Fitting an antibody to a glycine N-acyltransferase-like protein

This site on a mammalian glycine N-acyltransferase-like protein posed a problem of mixed chemistry. One loop set acidic side chains among leucine, histidine and tyrosine, while the surface around it offered both greasy rings and positive charges. An antibody had to cover the hydrophobic parts without stranding polar groups that had been paired with water. Every structure and outcome here came from computation, with no assay behind it.

The target sequence: MLVLNCSTKLLILEKMLKSCFPESLKVYGAVMNINRGNPFQKEVVLDSWPDFKAVITRRQREAETDNLDHYTNAYAVFYKDVRAYRQLLEECDVFNWNQVFQIQGLQSELYDVSKAVANSKQLNVKLTSFKAVHLSPVSTLPDTSFASIGLLKSLHAEFLPCRFHRLILTPATFFGLPHL

The starting antibody's variable domains: VH: EVKLHQSGAELVNPGASVKISCKAPGYKNGNYILEWVKQRPGHGLEWIGEIYPVISDTNYNEKFKDKATFTADTSSNTAYMQLSSLTSDDSAVYYCAKSTYSYWGQGTTVTVSS VL: DIELTQSPSSMYASLGERVTITCKASQDVYSILNWFQQKPGKSPKTLIYHADSLLDGVPSRFSGSGSGQDYSLIISSLEFEDMGIYYCLQFEYFPRTFGGGTKLELK

Structure prediction before any mutation:
């Protein structure tokens, strides 16, 4: 895996993601926020650069202070090859599997591949899917994460030819979290 | 452990305003979401709205959009709810909670007197 | 608005009895539903997170189950300290909504 933290490379990534709309919209919005002050304390992880096949945004480790906070402990996913995404899922230290969190994306294979890896790590996965809507240039797609919400201001929306998938992942043996 | 600490009870006149605080120590830069809830005997629990301080984003229940105003001071990790134009219907216990509803504040009783 | 209907609205039960409280949502809330207990004059105490996850420090006699529109809180063996009012809460949809409560009293 590679962590992409150079502002110039992130601008290049933004342009590359634009060419992959609509499927890349959730990651694109997150990358824009990361490169513009990073108010949600996230980072970009890729399989390779510049010829990436999978990209995620994740919360920085130091910002993961509440293991129950699935709203802010969220991963946005886009892939050109689902096998590269699966490799990121299986790779050590890419995902924090010891918390309640979300995986979000716009691609049809996201649930099945994520569930398979999550189940092998003894997490339960709960899926919600919505009609995807374009509410403003990029950062306002509907989701249940308040980090990306502009929802109240965009009641008139354009439907996209894809569905937004939200996976909530909960460790199966997880009873009451340690204090944080 | 996340603990939410609210300001103390308020006795106020009709037509006045009151400002309730909710302190969330242990969070940094306002990177949390805080919920506000009203409880009256006989009327149950009602969601007032929420605030995400780091982006100054608010979301109000339509019933309360002309009654409640949310603000926050991210440097002190404190959120505020102001209730305006108070009537007897505003006499209640008000709670703050985390967006996960796993932790609740102790409540602030507001009593509107004649 | 999502309506949460709790049943029963009140009940009497004996110490050691198994207690079941239900919450029916007007539509699927995808298990984004909490159960909390409130004792007289006290703030809410969340017991169950996301339908079935027991919070730390909550006795193991409490459990939650359900999915879709139908959810249950179960107390396997009632203790004196379990008296109070129990509420369900959904936070999948705006506005967030609460059940009407279930008052649990000793016989």
């Amino acid at each position: 895996m590679l962590v992409l933290n150079c502002s110039t490379k992130l601008l290049i990534l933004e342009k590359m993601l634009k060419s992959c709309f609509p499927e890349s919209l959730k990651v694109y919005g997150a990358v824009m926020n990361i490169n513009r002050g990073n108010p949600f304390q996230k980072e970009v992880v890729l399989d390779s650069w510049p010829d990436f096949k999978a990209v995620i945004t994740r919360r920085q480790r130091e910002a993961e202070t509440d293991n129950l906070d699935h709203y802010t402990n969220a991963y946005a996913v886009f892939y050109k090859d689902v096998r590269a995404y699966r490799q990121l899922l299986e790779e050590c230290d890419v995902f924090n599997w010891n918390q309640v969190f979300q995986i979000q994306g716009l691609q049809s294979e996201l649930y099945d591949v994520s569930k398979a890896v999550a189940n092998s790590k003894q997490l339960n996965v709960k899926l919600t899917s919505f009609k995807a809507v374009h509410l403003s240039p990029v950062s306002t797609l509907p989701d249940t994460s308040f980090a990306s919400i502009g929802l109240l201001k965009s009641l008139h929306a354009e439907f996209l030819p894809c569905r937004f998938h939200r996976l909530i992942l909960t460790p199966a043996t997880f009873f009451g979290l340690p204090h944080l | 452990e996340v603990k939410l600490h609210q300001s103390g009870a308020e006795l106020v006149n009709p037509g006045a305003s009151v400002k309730i605080s909710c302190k969330a120590p242990g969070y940094k830069n306002g990177n949390y979401i805080l919920e506000w809830v009203k409880q009256r005997p006989g009327h149950g629990l009602e969601w007032i709205g929420e605030i995400y301080p780091v982006i100054s984003d608010t979301n109000y229940n339509e019933k309360f959009k002309d009654k409640a105003t949310f603000t926050a001071d991210t440097s002190s990790n404190t959120a505020y709810m102001q209730l305006s134009s108070l009537t007897s219907d505003d006499s209640a216990v008000y709670y703050c909670a985390k967006s996960t509803y796993s932790y609740w504040g102790q409540g602030t009783t507001v009593t509107v007197s004649s | 608005d999502i309506e949460l209907t709790q049943s029963p609205s009140s009940m009497y039960a004996s110490l050691g009895e198994r207690v079941t409280i239900t919450c029916k949502a007007s539509q699927d809330v995808y298990s984004i539903l909490n159960w909390f207990q409130q004792k007289p004059g006290k703030s809410p105490k969340t017991l169950i997170y996301h339908a079935d996850s027991l919070l730390d420090g909550v006795p193991s006699r409490f459990s939650g189950s359900g999915s879709g529109q139908d959810y249950s809180l179960i107390i396997s063996s009632l203790e004196f300290e379990d008296m109070g009012i129990y509420y369900c809460l959904q936070f999948e949809y705006f506005p967030r909504t609460f059940g009407g409560g279930t008052k649990l009293e000793l016989k």

Numbering runs sequentially along each chain, without a standard antibody scheme. Antibody residues are marked heavy or light, and all others belong to the target. Each mutant was compared with the baseline, the best design up to that point.

The first mutant changed light serine 53 to asparagine, in CDR-L2, where the serine only grazed the target's Thr170. Relative to the baseline, the change did not appreciably alter the predicted association. The asparagine brushed Lys126 and Thr170, so one small polar group had probably replaced another with little to do. The serine stayed.

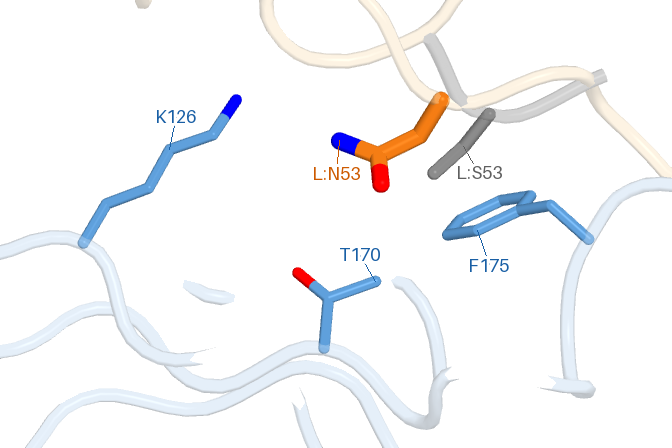
Light serine 53 to asparagine near the target's Lys126, Thr170 and Phe175, with the old side chain gray, the new one orange and the target's residues blue. Each close-up shows one of several predicted models, with close polar atoms joined by dashes; the text counts only contacts that most of the models share.

Next came light phenylalanine 91 to tyrosine. This CDR-L3 residue lay against Tyr71 and hydrogen-bonded to it through its own backbone. The modelled interface was plausibly less stable afterward, and the change was dropped. The mutant could not be placed reliably on the target. Tyrosine adds only a hydroxyl, which may have lacked room or a partner.

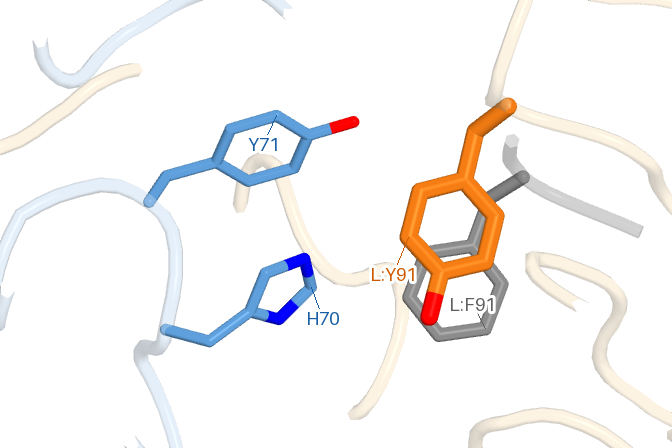
Light phenylalanine 91 to tyrosine, with the target's His70 and Tyr71.

Heavy tyrosine 52 to leucine altered a CDR-H2 ring that rested on Phe40. With leucine introduced, predicted affinity fell, so the tyrosine was kept. No dependable pose emerged. Leucine is hydrophobic too, but lacks the flat face and hydroxyl that may have mattered here.

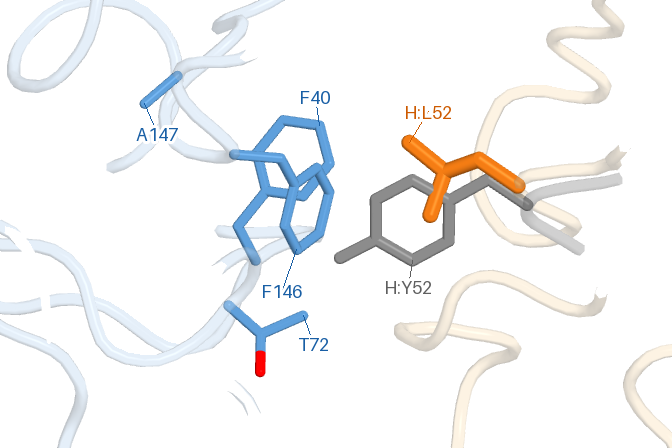
Heavy tyrosine 52 to leucine, with the target's Phe40, Thr72, Phe146 and Ala147.

Light tyrosine 49 to tryptophan touched the framework. The tyrosine packed against Leu68 and Val100 and hydrogen-bonded to His70 and the Leu68 backbone. The computed call was worse, and the baseline stood. The mutant's placement was uncertain, but a larger ring without the hydroxyl would probably struggle to reproduce that combination of fit and polar bonding.

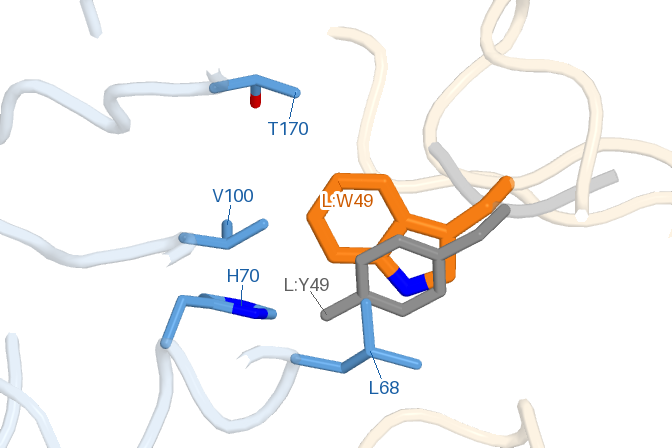
Light tyrosine 49 to tryptophan, with the target's Leu68, His70, Val100 and Thr170.

In CDR-H3, heavy threonine 100 to serine removed a methyl group from a residue lying against Leu68 and Asp69. Predicted affinity rose sharply, and this became the baseline. The serine hydrogen-bonded to the Leu68 backbone, and the antibody shifted. Heavy Ser99 left Tyr71 and bonded to Asp66, while heavy Ile33 and heavy Tyr52 reached Thr72. Losing the methyl may have let the loop settle where its hydroxyls could find partners.

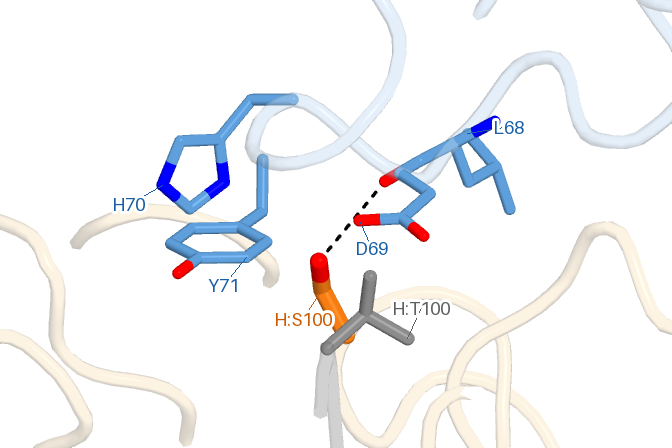
Heavy threonine 100 to serine, with the target's Leu68, Asp69, His70 and Tyr71.

Light serine 53 to aspartate followed, with the serine now resting on Phe175. Relative to the new baseline, it weakened the predicted association and was discarded. The aspartate kept that contact and formed a salt bridge with Lys126, and heavy Tyr52 gained a hydrogen bond to Arg59, so the contacts alone did not explain the loss. Perhaps the bridge could not repay the cost of stripping water from a charge beside a phenyl ring.

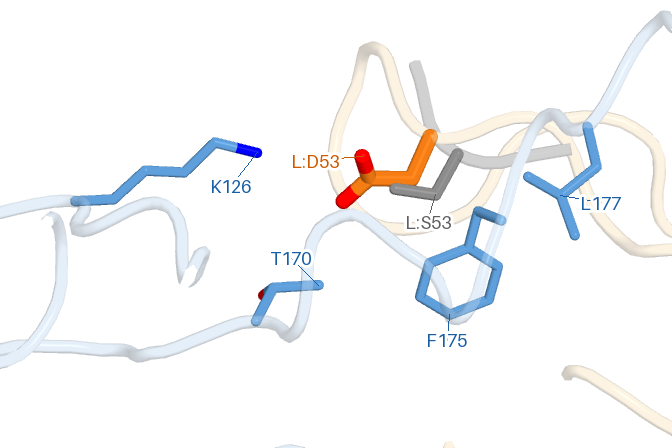
Light serine 53 to aspartate, with the target's Lys126, Thr170, Phe175 and Leu177.

Light phenylalanine 91 to glycine removed a ring that by then lay against His70. The modelled interface was plausibly less stable, and the phenylalanine remained. The glycine backbone bonded to Tyr71, but the antibody moved, heavy Ser99 traded Asp66 for Asp69, and heavy Tyr103 lost Leu68. Since both enlarging and deleting the ring had fared worse, phenylalanine seemed a close fit for this space.

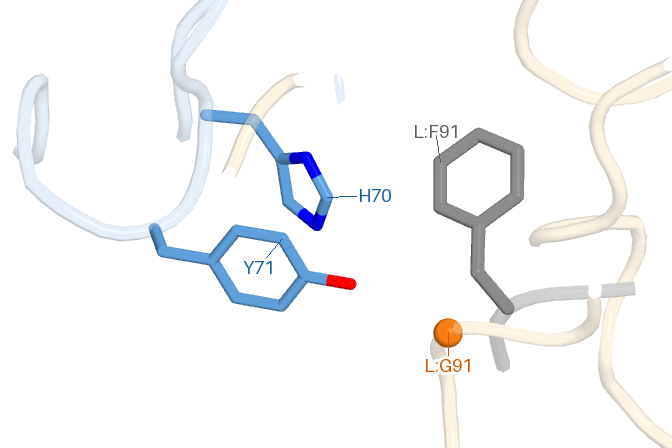
Light phenylalanine 91 to glycine, with the target's His70 and Tyr71.

The next mutant combined light tyrosine 30 to aspartate with light tyrosine 49 to arginine. The former ring, in CDR-L1, covered Thr128, and the latter touched Val100 and Phe175 while bonding to the Leu68 backbone. With both introduced, predicted affinity fell steeply, and neither was kept. There was no trustworthy pose to inspect. Putting charges where rings had covered uncharged surface was a likely cause, though the blame could not be divided.

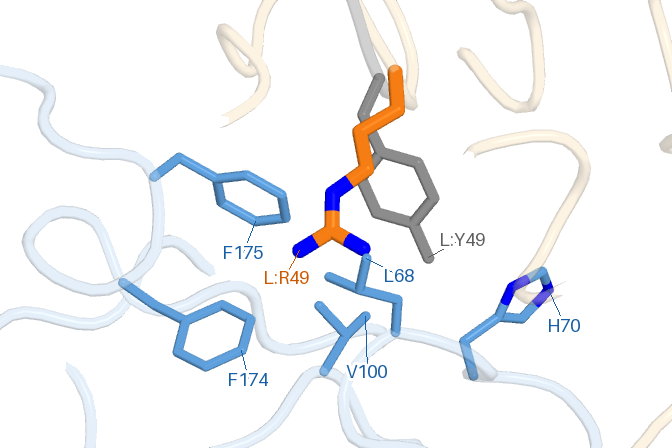
Light tyrosine 49 to arginine, laid onto the earlier design's pose, with the target's Leu68, His70, Val100, Phe174 and Phe175.

Heavy tyrosine 27 to alanine shortened a CDR-H1 side chain that leaned on Thr65 and Asp66. The computed call was worse, and the baseline held. The alanine only skimmed Gln41 and Thr65. Despite new packing elsewhere, heavy Asn31 lost its bonds to Gln41 and Arg59, and heavy Ile33 lost Thr72. The ring may have braced its own loop as well as covering the target.

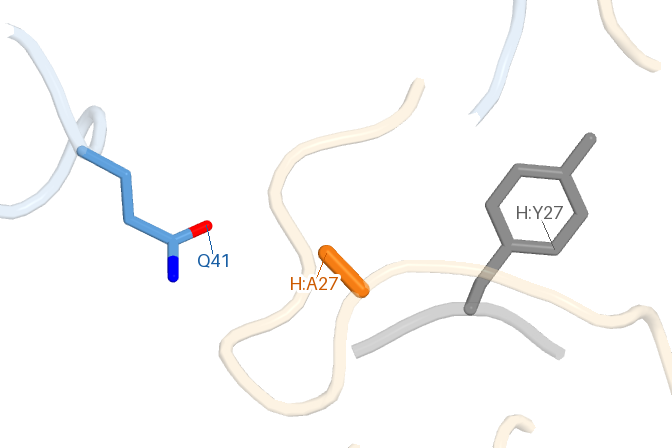
Heavy tyrosine 27 to alanine, with the old binder laid onto the new pose beside the target's Gln41.

Heavy tyrosine 52 to threonine replaced a ring now touching both Phe40 and Thr72. Predicted affinity dropped a long way, and the tyrosine stayed. The complex had no convincing arrangement. A hydroxyl on a short stalk apparently served no better than leucine's hydrocarbon, suggesting a need for the ring's reach and shape.

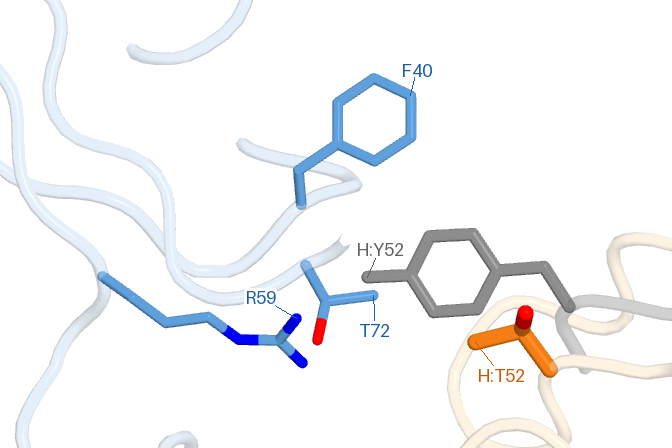
Heavy tyrosine 52 to threonine, with the target's Phe40, Arg59 and Thr72.

Next door, heavy proline 53 to leucine changed a residue with no consistent target contact. Relative to the baseline, it strengthened the predicted association and was carried forward. The leucine made no lasting contact either. Instead, heavy Tyr52 exchanged its packing on Phe40 and Thr72 for a hydrogen bond to Arg59, while heavy Asn31 lost Arg59 and met Ala63. The effect was presumably indirect, perhaps from freeing a backbone that proline had constrained.

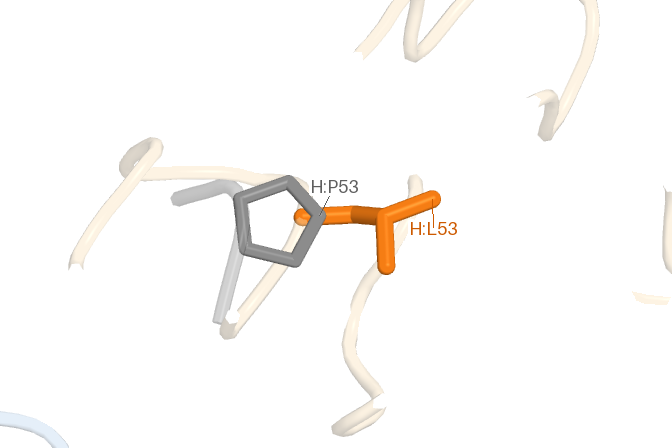
Heavy proline 53 to leucine, with no target residue close enough to be drawn.

Heavy isoleucine 33 to tyrosine enlarged a CDR-H1 side chain that sat against Thr72. The modelled interface was plausibly more stable, and the tyrosine joined the baseline. It touched the same threonine, so no new partner accounted for the gain. A broad ring may simply have covered the spot more fully.

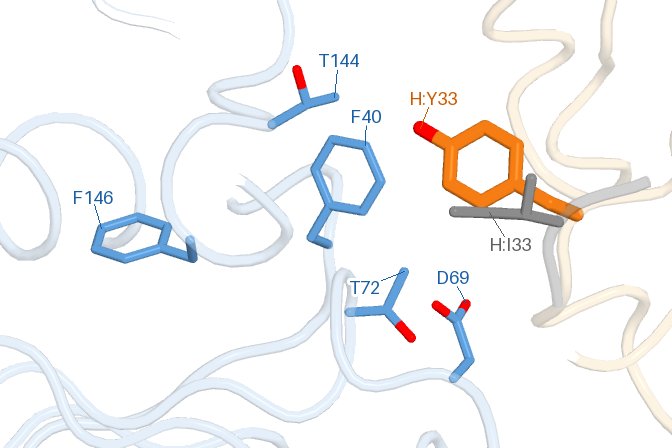
Heavy isoleucine 33 to tyrosine, with the target's Phe40, Asp69, Thr72, Thr144 and Phe146.

Light isoleucine 32 to glutamate put a charge in CDR-L1 where the old side chain had touched His70 and Ile168. With glutamate introduced, predicted affinity fell heavily, and the change was rejected. It hydrogen-bonded to His70 but lost Ile168, and the antibody shifted, separating heavy Tyr33 from Thr72 and heavy Ser99 from Asp66. New hydrogen bonds were apparently poor compensation for a lost hydrophobic contact.

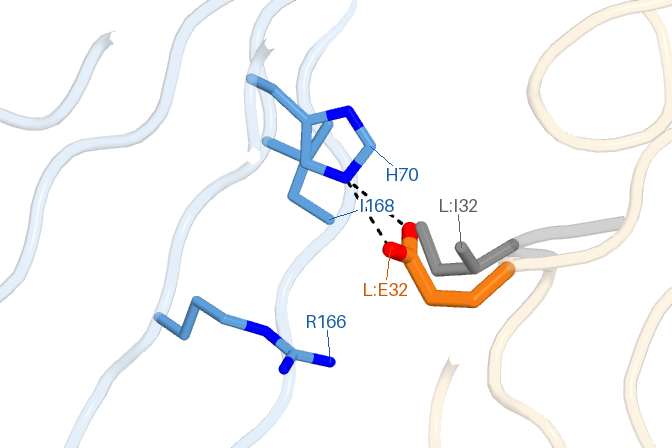
Light isoleucine 32 to glutamate, with the target's His70, Arg166 and Ile168.

Another mutant paired heavy asparagine 31 to methionine with light serine 53 to asparagine. Heavy Asn31 had bonded to Gln41, touched Ala63 and used its backbone to bond to Thr65, while light Ser53 lay on Phe175. The computed call was better, and both changes were kept. The methionine stretched across Gln41, Glu62 and Ala63, its backbone bonding to Arg59, and heavy Tyr52 gained a bond to Gln41. Light Asn53 stayed on Phe175. That change had been neutral on the starting design, which pointed toward the methionine's wider coverage, although methionine was never tried alone.

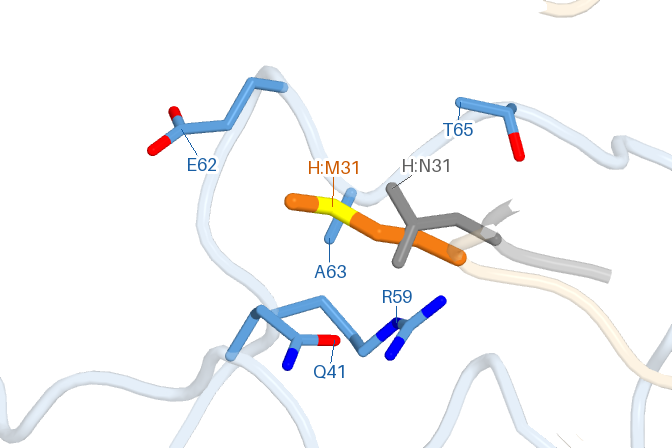
Heavy asparagine 31 to methionine, with the target's Gln41, Arg59, Glu62, Ala63 and Thr65.

Heavy tyrosine 52 to valine then came together with light phenylalanine 94 to glycine. The tyrosine packed on Phe40 and Gln41 and bonded to Gln41 and Arg59, and the CDR-L3 phenylalanine touched Tyr71. Predicted affinity fell markedly, so the baseline stood. The valine retained only Phe40, the glycine held nothing steadily, and in the shifted pose heavy Met31 lost Gln41, Arg59 and Ala63. This fitted the earlier losses at heavy position 52, but either missing ring could have contributed.

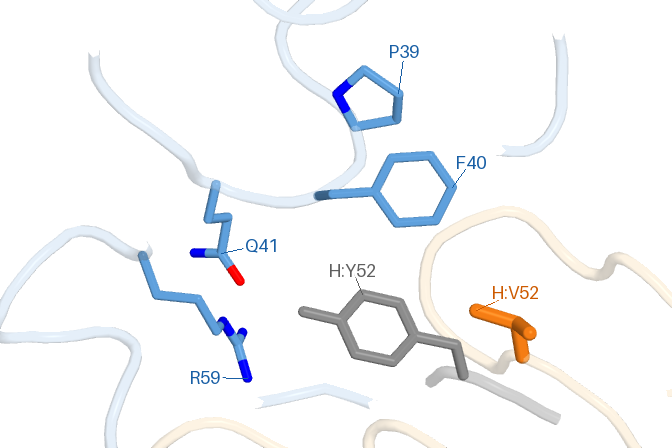
Heavy tyrosine 52 to valine, with the target's Pro39, Phe40, Gln41 and Arg59.

Light tyrosine 30 to methionine replaced a ring spanning Thr128 and Phe130. Relative to the baseline, it left the predicted association about the same and was not adopted. The methionine covered both residues, suggesting that nonpolar bulk was enough here.

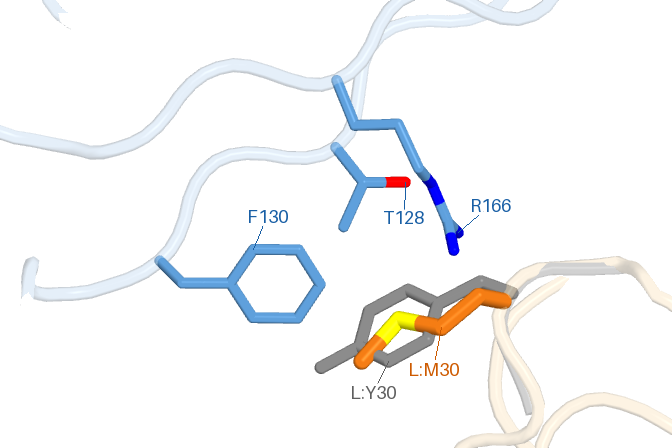
Light tyrosine 30 to methionine, with the target's Thr128, Phe130 and Arg166.

The best design overall therefore carried heavy Met31, heavy Tyr33, heavy Leu53, heavy Ser100 and light Asn53. It was predicted to bind far better than the start, with a confidently modelled interface.

Its sequence: VH: EVKLHQSGAELVNPGASVKISCKAPGYKNGMYYLEWVKQRPGHGLEWIGEIYLVISDTNYNEKFKDKATFTADTSSNTAYMQLSSLTSDDSAVYYCAKSSYSYWGQGTTVTVSS VL: DIELTQSPSSMYASLGERVTITCKASQDVYSILNWFQQKPGKSPKTLIYHADNLLDGVPSRFSGSGSGQDYSLIISSLEFEDMGIYYCLQFEYFPRTFGGGTKLELK

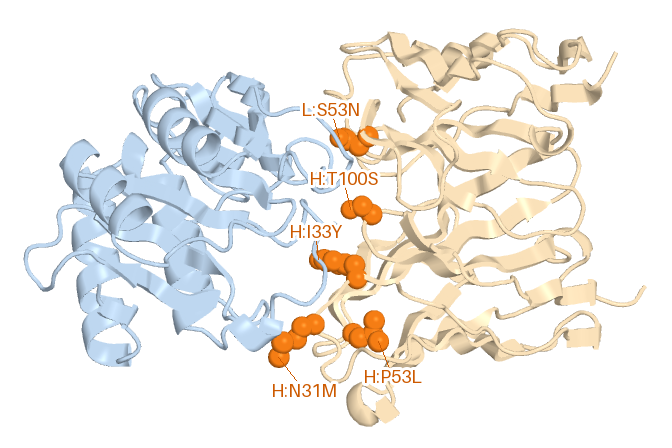
The whole final complex, with the target pale blue, the antibody pale orange and the side chains that differ from the start as orange spheres.

The predictions favored small hydroxyl side chains against the target's central loop, with heavy Ser100 meeting the Leu68 backbone and heavy Ser99 meeting Asp66. Around them they favored rings: heavy Tyr27 on Thr65, heavy Tyr33 on Tyr71 and Thr72, heavy Tyr52 at Phe40, Gln41 and Arg59, light Tyr49 at Leu68, Val100 and Phe175, and light Phe91 on His70. Light Ile32 suited Ile168, either tyrosine or methionine served at light position 30, and methionine probably suited heavy position 31. Heavy position 53 preferred leucine to proline without touching the target.

The favored design kept its original salt bridges, from heavy Lys98 to Asp66, light Asp52 to Lys126 and light Glu92 to Arg166, though none was tested. The predictions argued against adding charges beside Phe175 or Ile168, shrinking the rings at heavy 27, heavy 52 or light 91, and enlarging those at light 49 or light 91.